A glutamate on a helix of the target, a poly(3-hydroxyalkanoate) depolymerase from Bacillales, meets both chains of this antibody Fv through a salt bridge, hydrogen bonds and packing. All structures and binding outcomes here are predictions, with no experimental measurement behind them.

The target sequence: MNRQEITAVIIKNLYEIVPELEGRELRPEDRLSDLGLNSIDRADLISMVMEDLSLLQNQRSQFVGMSSIGELADGFLGKL

The starting Fv, which is the first baseline: VH: QVQLVQSGAEVKKPGASVKVSCKASGYTFNKLAINWMRQAPGQGLEWMGYIITSDGVPKYADKFQGRVTFTLDTSISTAYMELSRLRSDDTAVYYCARPLQGIAAYAYWGQGTLVTVSS VL: DVVMTQSPLSLPVTLGQPASISCRSSQSLVSTNLENRLHWYLQKPGQSPQLLIYKASNRASGVPDRFSGSGSGTDFTLKISRVEAEDVGVYYCMQYLGRNKTFGQGTKLEIK

The predicted pose of the binder on its target:
Amino acid sequence: MNRQEITAVIIKNLYEIVPELEGRELRPEDRLSDLGLNSIDRADLISMVMEDLSLLQNQRSQFVGMSSIGELADGFLGKL
Amino acid sequence: QVQLVQSGAEVKKPGASVKVSCKASGYTFNKLAINWMRQAPGQGLEWMGYIITSDGVPKYADKFQGRVTFTLDTSISTAYMELSRLRSDDTAVYYCARPLQGIAAYAYWGQGTLVTVSS
Amino acid sequence: DVVMTQSPLSLPVTLGQPASISCRSSQSLVSTNLENRLHWYLQKPGQSPQLLIYKASNRASGVPDRFSGSGSGTDFTLKISRVEAEDVGVYYCMQYLGRNKTFGQGTKLEIK
Repeated sequence: MNRQEITAVIIKNLYEIVPELEGRELRPEDRLSDLGLNSIDRADLISMVMEDLSLLQNQRSQFVGMSSIGELADGFLGKL
Repeated sequence: QVQLVQSGAEVKKPGASVKVSCKASGYTFNKLAINWMRQAPGQGLEWMGYIITSDGVPKYADKFQGRVTFTLDTSISTAYMELSRLRSDDTAVYYCARPLQGIAAYAYWGQGTLVTVSS
Repeated sequence: DVVMTQSPLSLPVTLGQPASISCRSSQSLVSTNLENRLHWYLQKPGQSPQLLIYKASNRASGVPDRFSGSGSGTDFTLKISRVEAEDVGVYYCMQYLGRNKTFGQGTKLEIK
């Protein structure tokens, strides 16, 4: 998968966790906290994206420090 | 002024497909999702899914997964809904809608497109 | 799926009298940010639906202040303090919490 495809998976799961985002354009530089995700929502996002990408959940801690859509996409790209 | 204008009414036979268009104006098309709903005669509203206009990623309601396809033509600010393998209970008015900016609430609706499926 | 149940399904009202419509969900609609994921729509005869109330209690632009929404969690109410002839139509609640967005069955408000 390339960065664009991974970004699409992240965005798909963002809309499922925070459906309010239907009214907002999402960009790689958008920070998860600025999109209305609290710490629980961020953990859920990471787990849901990892499931969609067929990554084992025991690798989740590697993504916790990533704060934007683009950072997450780059982090996931590096594991695939 | 935000406006969503849909294509005209259609009559189809069972087993056919229908493609409904939704042309947006009065705002930046690729910033806000387009949702699709339908309403059978004398019945309530049913959500069919949405398409994210910035990247064309669709989400389909489970009931329609495998039969509906959402697409975009961003050069003419238009979203499309195609429903395949039509049956008589797909007879409905089909609506597109756009949320309020910053809120997932559908403030702007198209005028509706009647699709009639009859043998 | 989250099931939305409205009552009553038919609501005849005398002009100038109050009206109240109930909407109940099979699960709590409270988000992790403590907002209720519930909207109200009105469909007037022969028209497309229009947004009345968003996030349970916020009036949409242009909606008269005789309309109000209340409730939290699983129980929500739309109130019209003084019904006018232009209020005739079908009222729908909608949830946007689960995998599928779902509407209530609708409440048909009529002047008797």

Numbering is sequential along each chain. Antibody residues are marked heavy or light; unmarked ones, like that glutamate, E22, belong to the target.

For predicted binding, heavy I52S + light R37I is strongly detrimental. In the baseline, heavy I52 in CDR-H2 lies against Y15, while light R37 in CDR-L1 pairs with E20, touches P19 and hydrogen-bonds to the I17 backbone. Serine offers less nonpolar surface and isoleucine has no charge, but the mutant cannot be placed reliably, so either loss may be responsible.

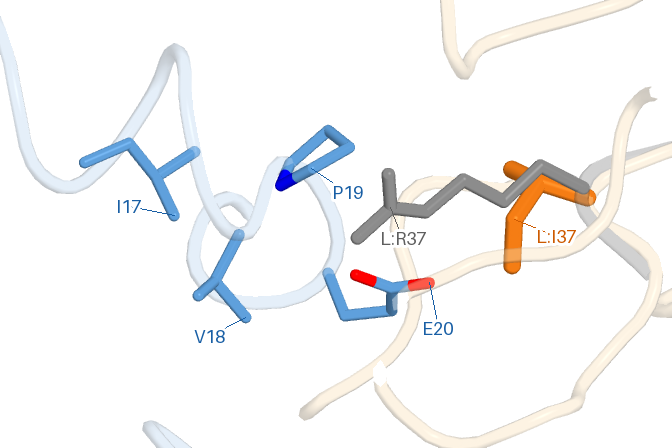
Light R37I is overlaid on the baseline pose near I17, V18, P19 and E20, with the old side chain gray, the new one orange and target residues blue. Only one of the repeated predictions is pictured each time, with dashes for its possible hydrogen bonds; the text counts only contacts that most of the models share.

The sequence containing heavy G102K + light N33F is predicted to bind far more loosely. Heavy G102 in CDR-H3 ordinarily bonds backbone to backbone with G23, and light N33 bonds to the G36 backbone. No dependable complex emerges; lysine may restrict the loop, and phenylalanine cannot replace an amide's hydrogen bond.

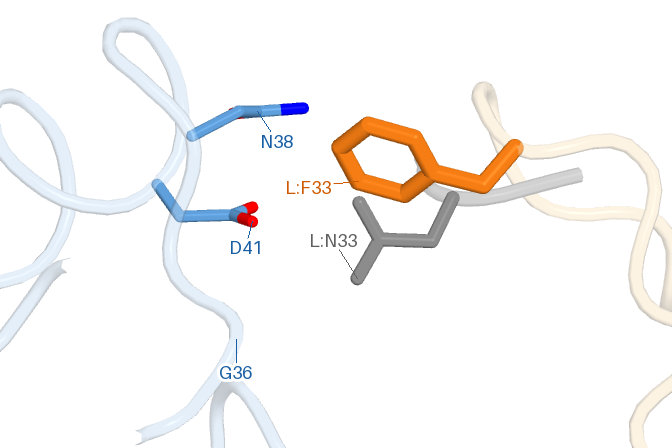
Light N33F is overlaid on the baseline pose near G36, N38 and D41.

The short version for heavy K31H + light K101H: much worse binding is expected. These lysines, in CDR-H1 and CDR-L3, form salt bridges with E25 and E22 respectively. Histidine is shorter and mostly uncharged, so it probably serves these acids poorly, though the mutant's pose is uncertain.

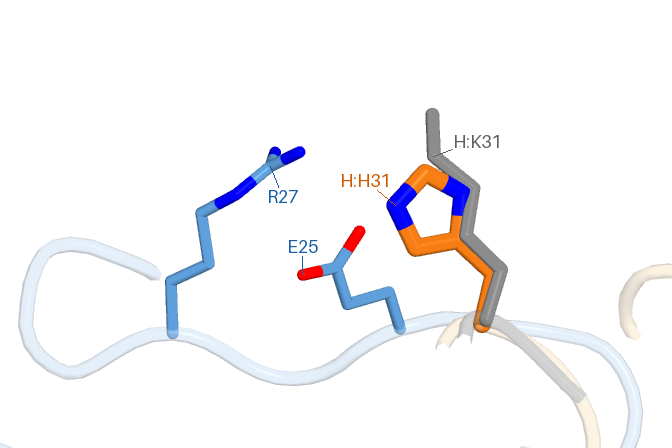
Heavy K31H is overlaid on the baseline pose near E25 and R27.

In the heavy N35K + light K101N mutant, the modelled bond with the target is far weaker than in the baseline. Both original side chains engage E22, asparagine by a hydrogen bond and lysine by charge. The new contacts are unresolved, but the swap suggests that each group's placement matters.

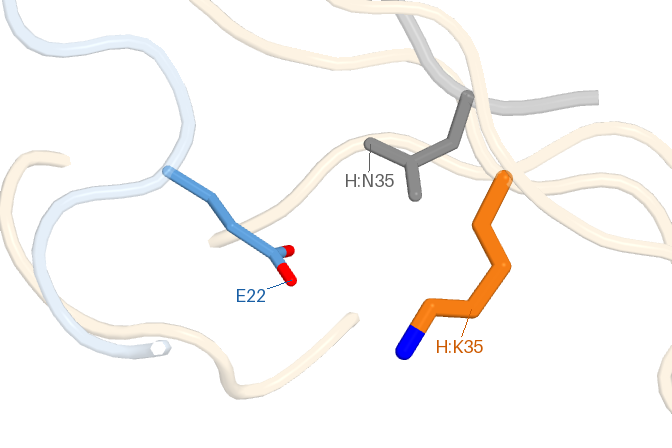
Heavy N35K is shown with E22.

When introduced into this binder, heavy I103L + light T32L impairs predicted binding. Heavy I103 only grazes E20 and G23, whereas light T32 hydrogen-bonds to N38 and D41. Losing that hydroxyl is a plausible cost, with no trustworthy pose to confirm it.

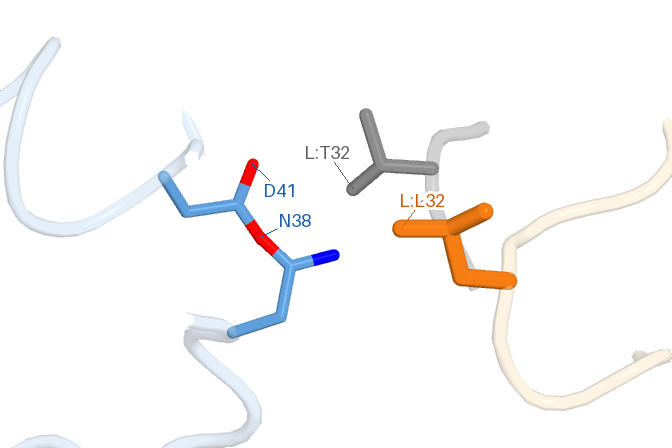
Light T32L is shown with N38 and D41.

For computed binding, heavy V57L + light R37I is highly detrimental. Heavy V57 in CDR-H2 scarcely reaches A8, and the mutant has no settled placement. Light R37I now features in two large losses, which points toward its E20 salt bridge and I17 hydrogen bond without isolating either.

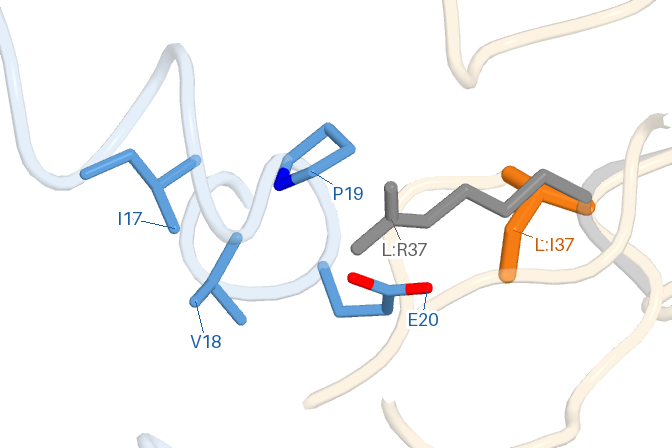
Light R37I is superimposed on the baseline pose beside I17, V18, P19 and E20.

The sequence containing heavy D55N + heavy Q101E is predicted to bind more tightly, and becomes the baseline. Heavy D55 merely brushes A8 and I11; the asparagine rests on A8, and nearby heavy I52 gains contact with I11. Removing a charge beside this nonpolar patch may help. Heavy position 101 stays at the fringe of G23, and its share is unknown.

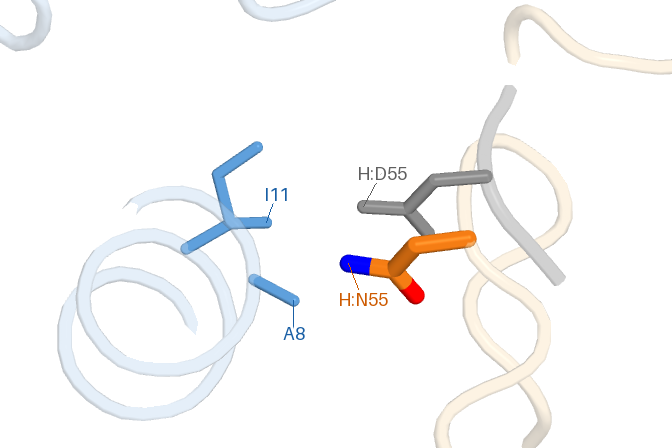
Heavy D55N is shown with A8 and I11.

In short, heavy I103T gives much better predicted binding, and is carried forward. Where isoleucine only skims E20 and G23, threonine makes a backbone-to-backbone hydrogen bond with G23. Heavy A104 also gains contact with P19, and light Y96 a hydrogen bond to E20. Since threonine's new bond uses its main chain, the smaller, more polar side chain probably acts by letting CDR-H3 sit closer.

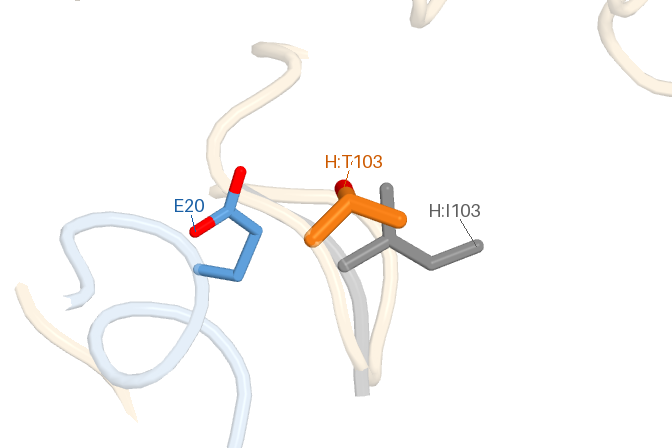
Heavy I103T is shown with E20.

In the heavy A33S + heavy I52M mutant, predicted binding is far weaker than in the baseline. Serine keeps alanine's contacts with E22 and adds a hydrogen bond, while methionine keeps I11 and Y15 and adds K12. These contacts do not explain the loss. Burying a hydroxyl or ordering a flexible methionine may carry a cost.

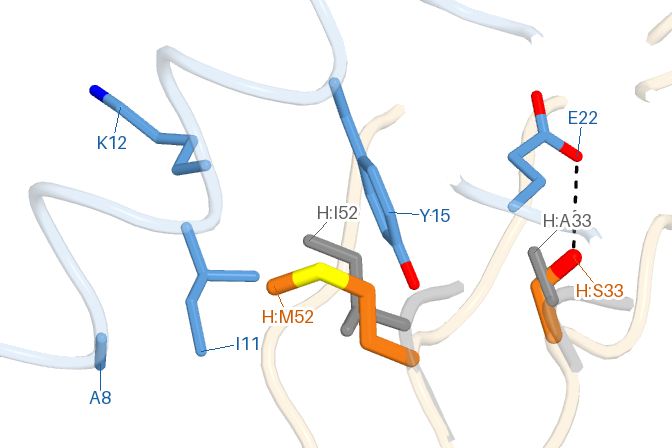
Heavy A33S + heavy I52M is shown with A8, I11, K12, Y15 and E22.

Introduced alone, heavy N55L impairs modelled binding. Leucine retains asparagine's contact with A8 and also reaches I11, so lost packing is no explanation. Considered alongside the earlier aspartate, it suggests that this position suits a side chain that is neutral but still polar.

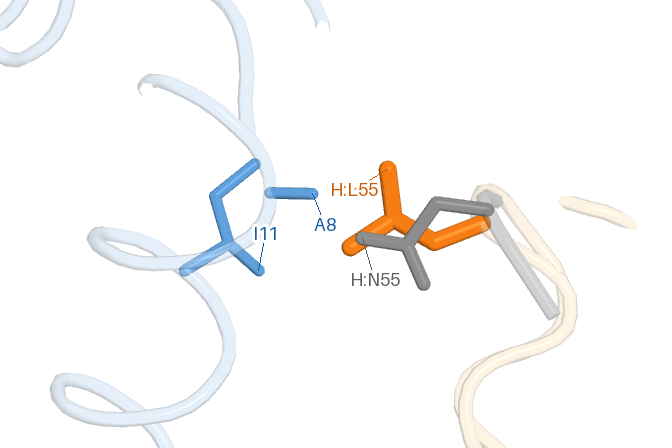
Heavy N55L is shown with A8 and I11.

For predicted binding, heavy Y50R + heavy E101Y is detrimental. The ring of heavy Y50 lies against Y15 and E22; arginine leaves Y15 and forms salt bridges with E16 and E22. Heavy position 101 remains peripheral. Elsewhere, heavy L32, heavy I52 and heavy V57 lose contact with R24, I11 and K12 respectively, so the new charge pairs apparently fail to repay the disturbed packing.

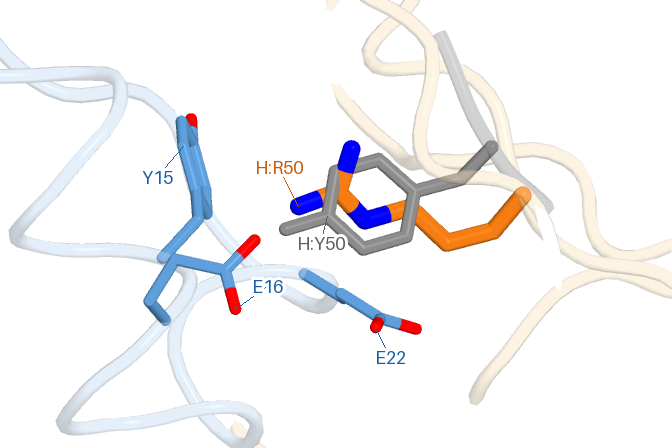
Heavy Y50R is shown with Y15, E16 and E22.

The sequence containing heavy L32F + heavy A33I is expected to bind more tightly, and both CDR-H1 edits join the baseline. Phenylalanine keeps leucine's contact with G23 but drops R24. Isoleucine gives up alanine's backbone hydrogen bond to E22, yet lies against both E22 and Y15.

Around them, heavy I52 gains K12 and heavy A104 gains E22, while heavy K31 loses its packing against E25, heavy Y50 leaves Y15, and light Y96 loses its E20 hydrogen bond. Better filling around Y15 and E22 may outweigh these losses, although neither edit can be credited alone.

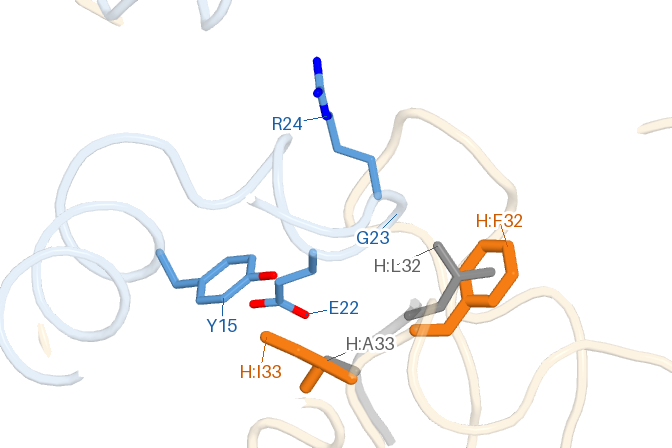
Heavy L32F + heavy A33I is shown with Y15, E22, G23 and R24.

The short version for heavy Y50R + heavy I52L: much worse predicted binding. This time arginine forms no salt bridges, giving up tyrosine's contact with E22 and only grazing Y15. Leucine keeps Y15 but loses I11 and K12. The hydrogen bond from heavy N35 to E22 and the contact of heavy V57 with K12 also disappear, suggesting that this surface depends on side-chain shape.

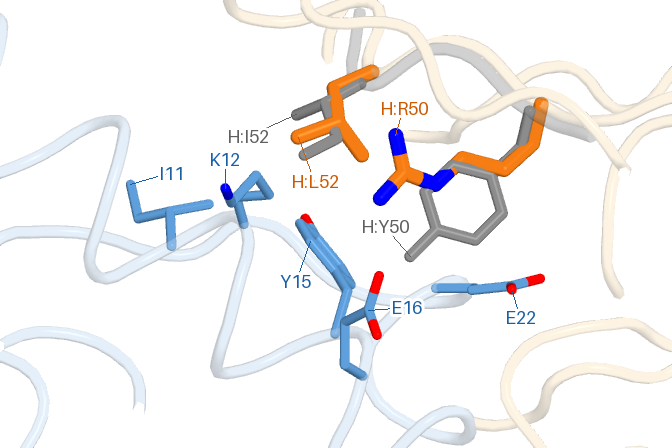
Heavy Y50R + heavy I52L is shown with I11, K12, Y15, E16 and E22.

In the heavy V57Y + heavy G102E mutant, the computed bond is weaker than in the baseline. Tyrosine adds A8 to valine's contact with K12, but glutamate trades glycine's backbone bond with G23 for contact with R24. Heavy I52 loses I11, and heavy P99 loses G23. A side chain at heavy position 102 may push CDR-H3 out of register.

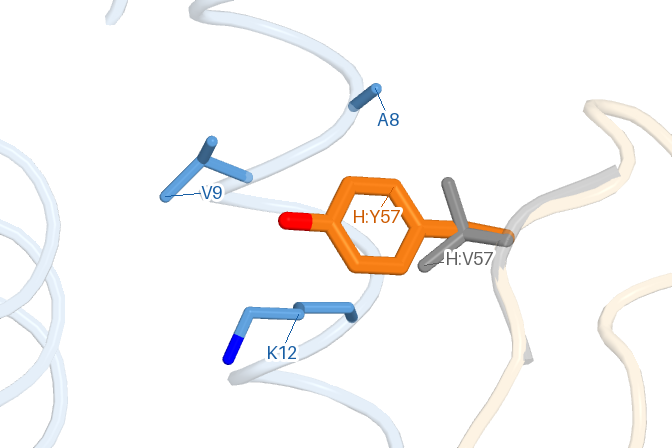
Heavy V57Y is shown with A8, V9 and K12.

When introduced into the baseline, heavy G102L + light T32L impairs predicted binding. Heavy L102 also meets R24, and G23 loses its backbone bonds to heavy positions 102 and 103 along with its contact with heavy P99. Heavy I52 again leaves I11. Light L32 merely rests on N38, where threonine hydrogen-bonds to N38 and D41. Either set of lost bonds could account for the decline.

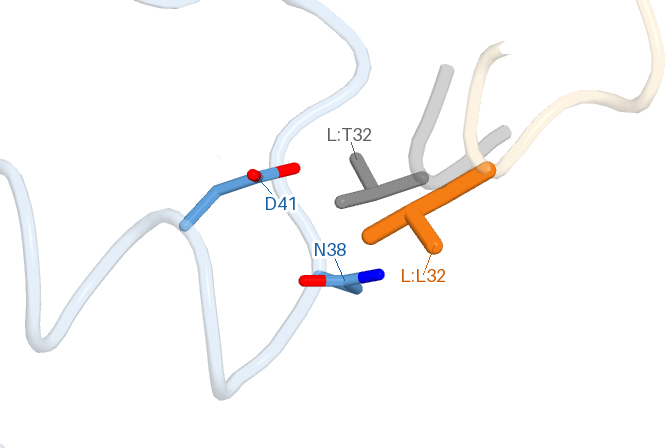
Light T32L is shown with N38 and D41.

The best design overall carries heavy L32F + heavy A33I + heavy D55N + heavy Q101E + heavy I103T. It is predicted to bind far better than the start, with a confidently modelled interface.

Its sequence: VH: QVQLVQSGAEVKKPGASVKVSCKASGYTFNKFIINWMRQAPGQGLEWMGYIITSNGVPKYADKFQGRVTFTLDTSISTAYMELSRLRSDDTAVYYCARPLEGTAAYAYWGQGTLVTVSS VL: DVVMTQSPLSLPVTLGQPASISCRSSQSLVSTNLENRLHWYLQKPGQSPQLLIYKASNRASGVPDRFSGSGSGTDFTLKISRVEAEDVGVYYCMQYLGRNKTFGQGTKLEIK

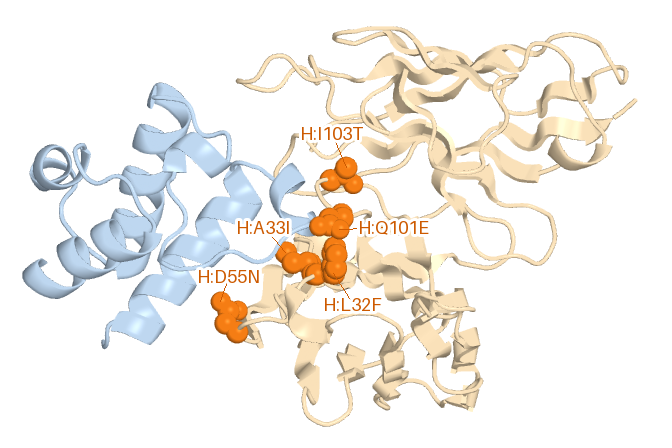
The final complex shows the target in pale blue and the Fv in pale orange, with side chains that differ from the start as orange spheres.

The predictions favor a binder that surrounds E22 with a positive charge at light K101, an amide at heavy N35, and packing from heavy I33, heavy Y50, heavy P99 and heavy A104. Light R37 and heavy K59 supply positive partners for E20 and E16. At G23 they favor close backbone pairing through heavy G102 and heavy T103, the threonine being the only gain traced to a single edit, with heavy F32 alongside. They also favor branched, nonpolar heavy I52 against I11, K12 and Y15, a neutral amide at heavy position 55, and small hydrogen-bonding residues at light positions 32 and 33 facing G36, N38 and D41.

Mostly on the evidence of paired edits, the predictions disfavor removing the positive partners of E20 and E22, adding a side chain at heavy position 102, placing arginine at heavy position 50, reshaping heavy I52, or making the polar CDR-L1 contacts hydrophobic.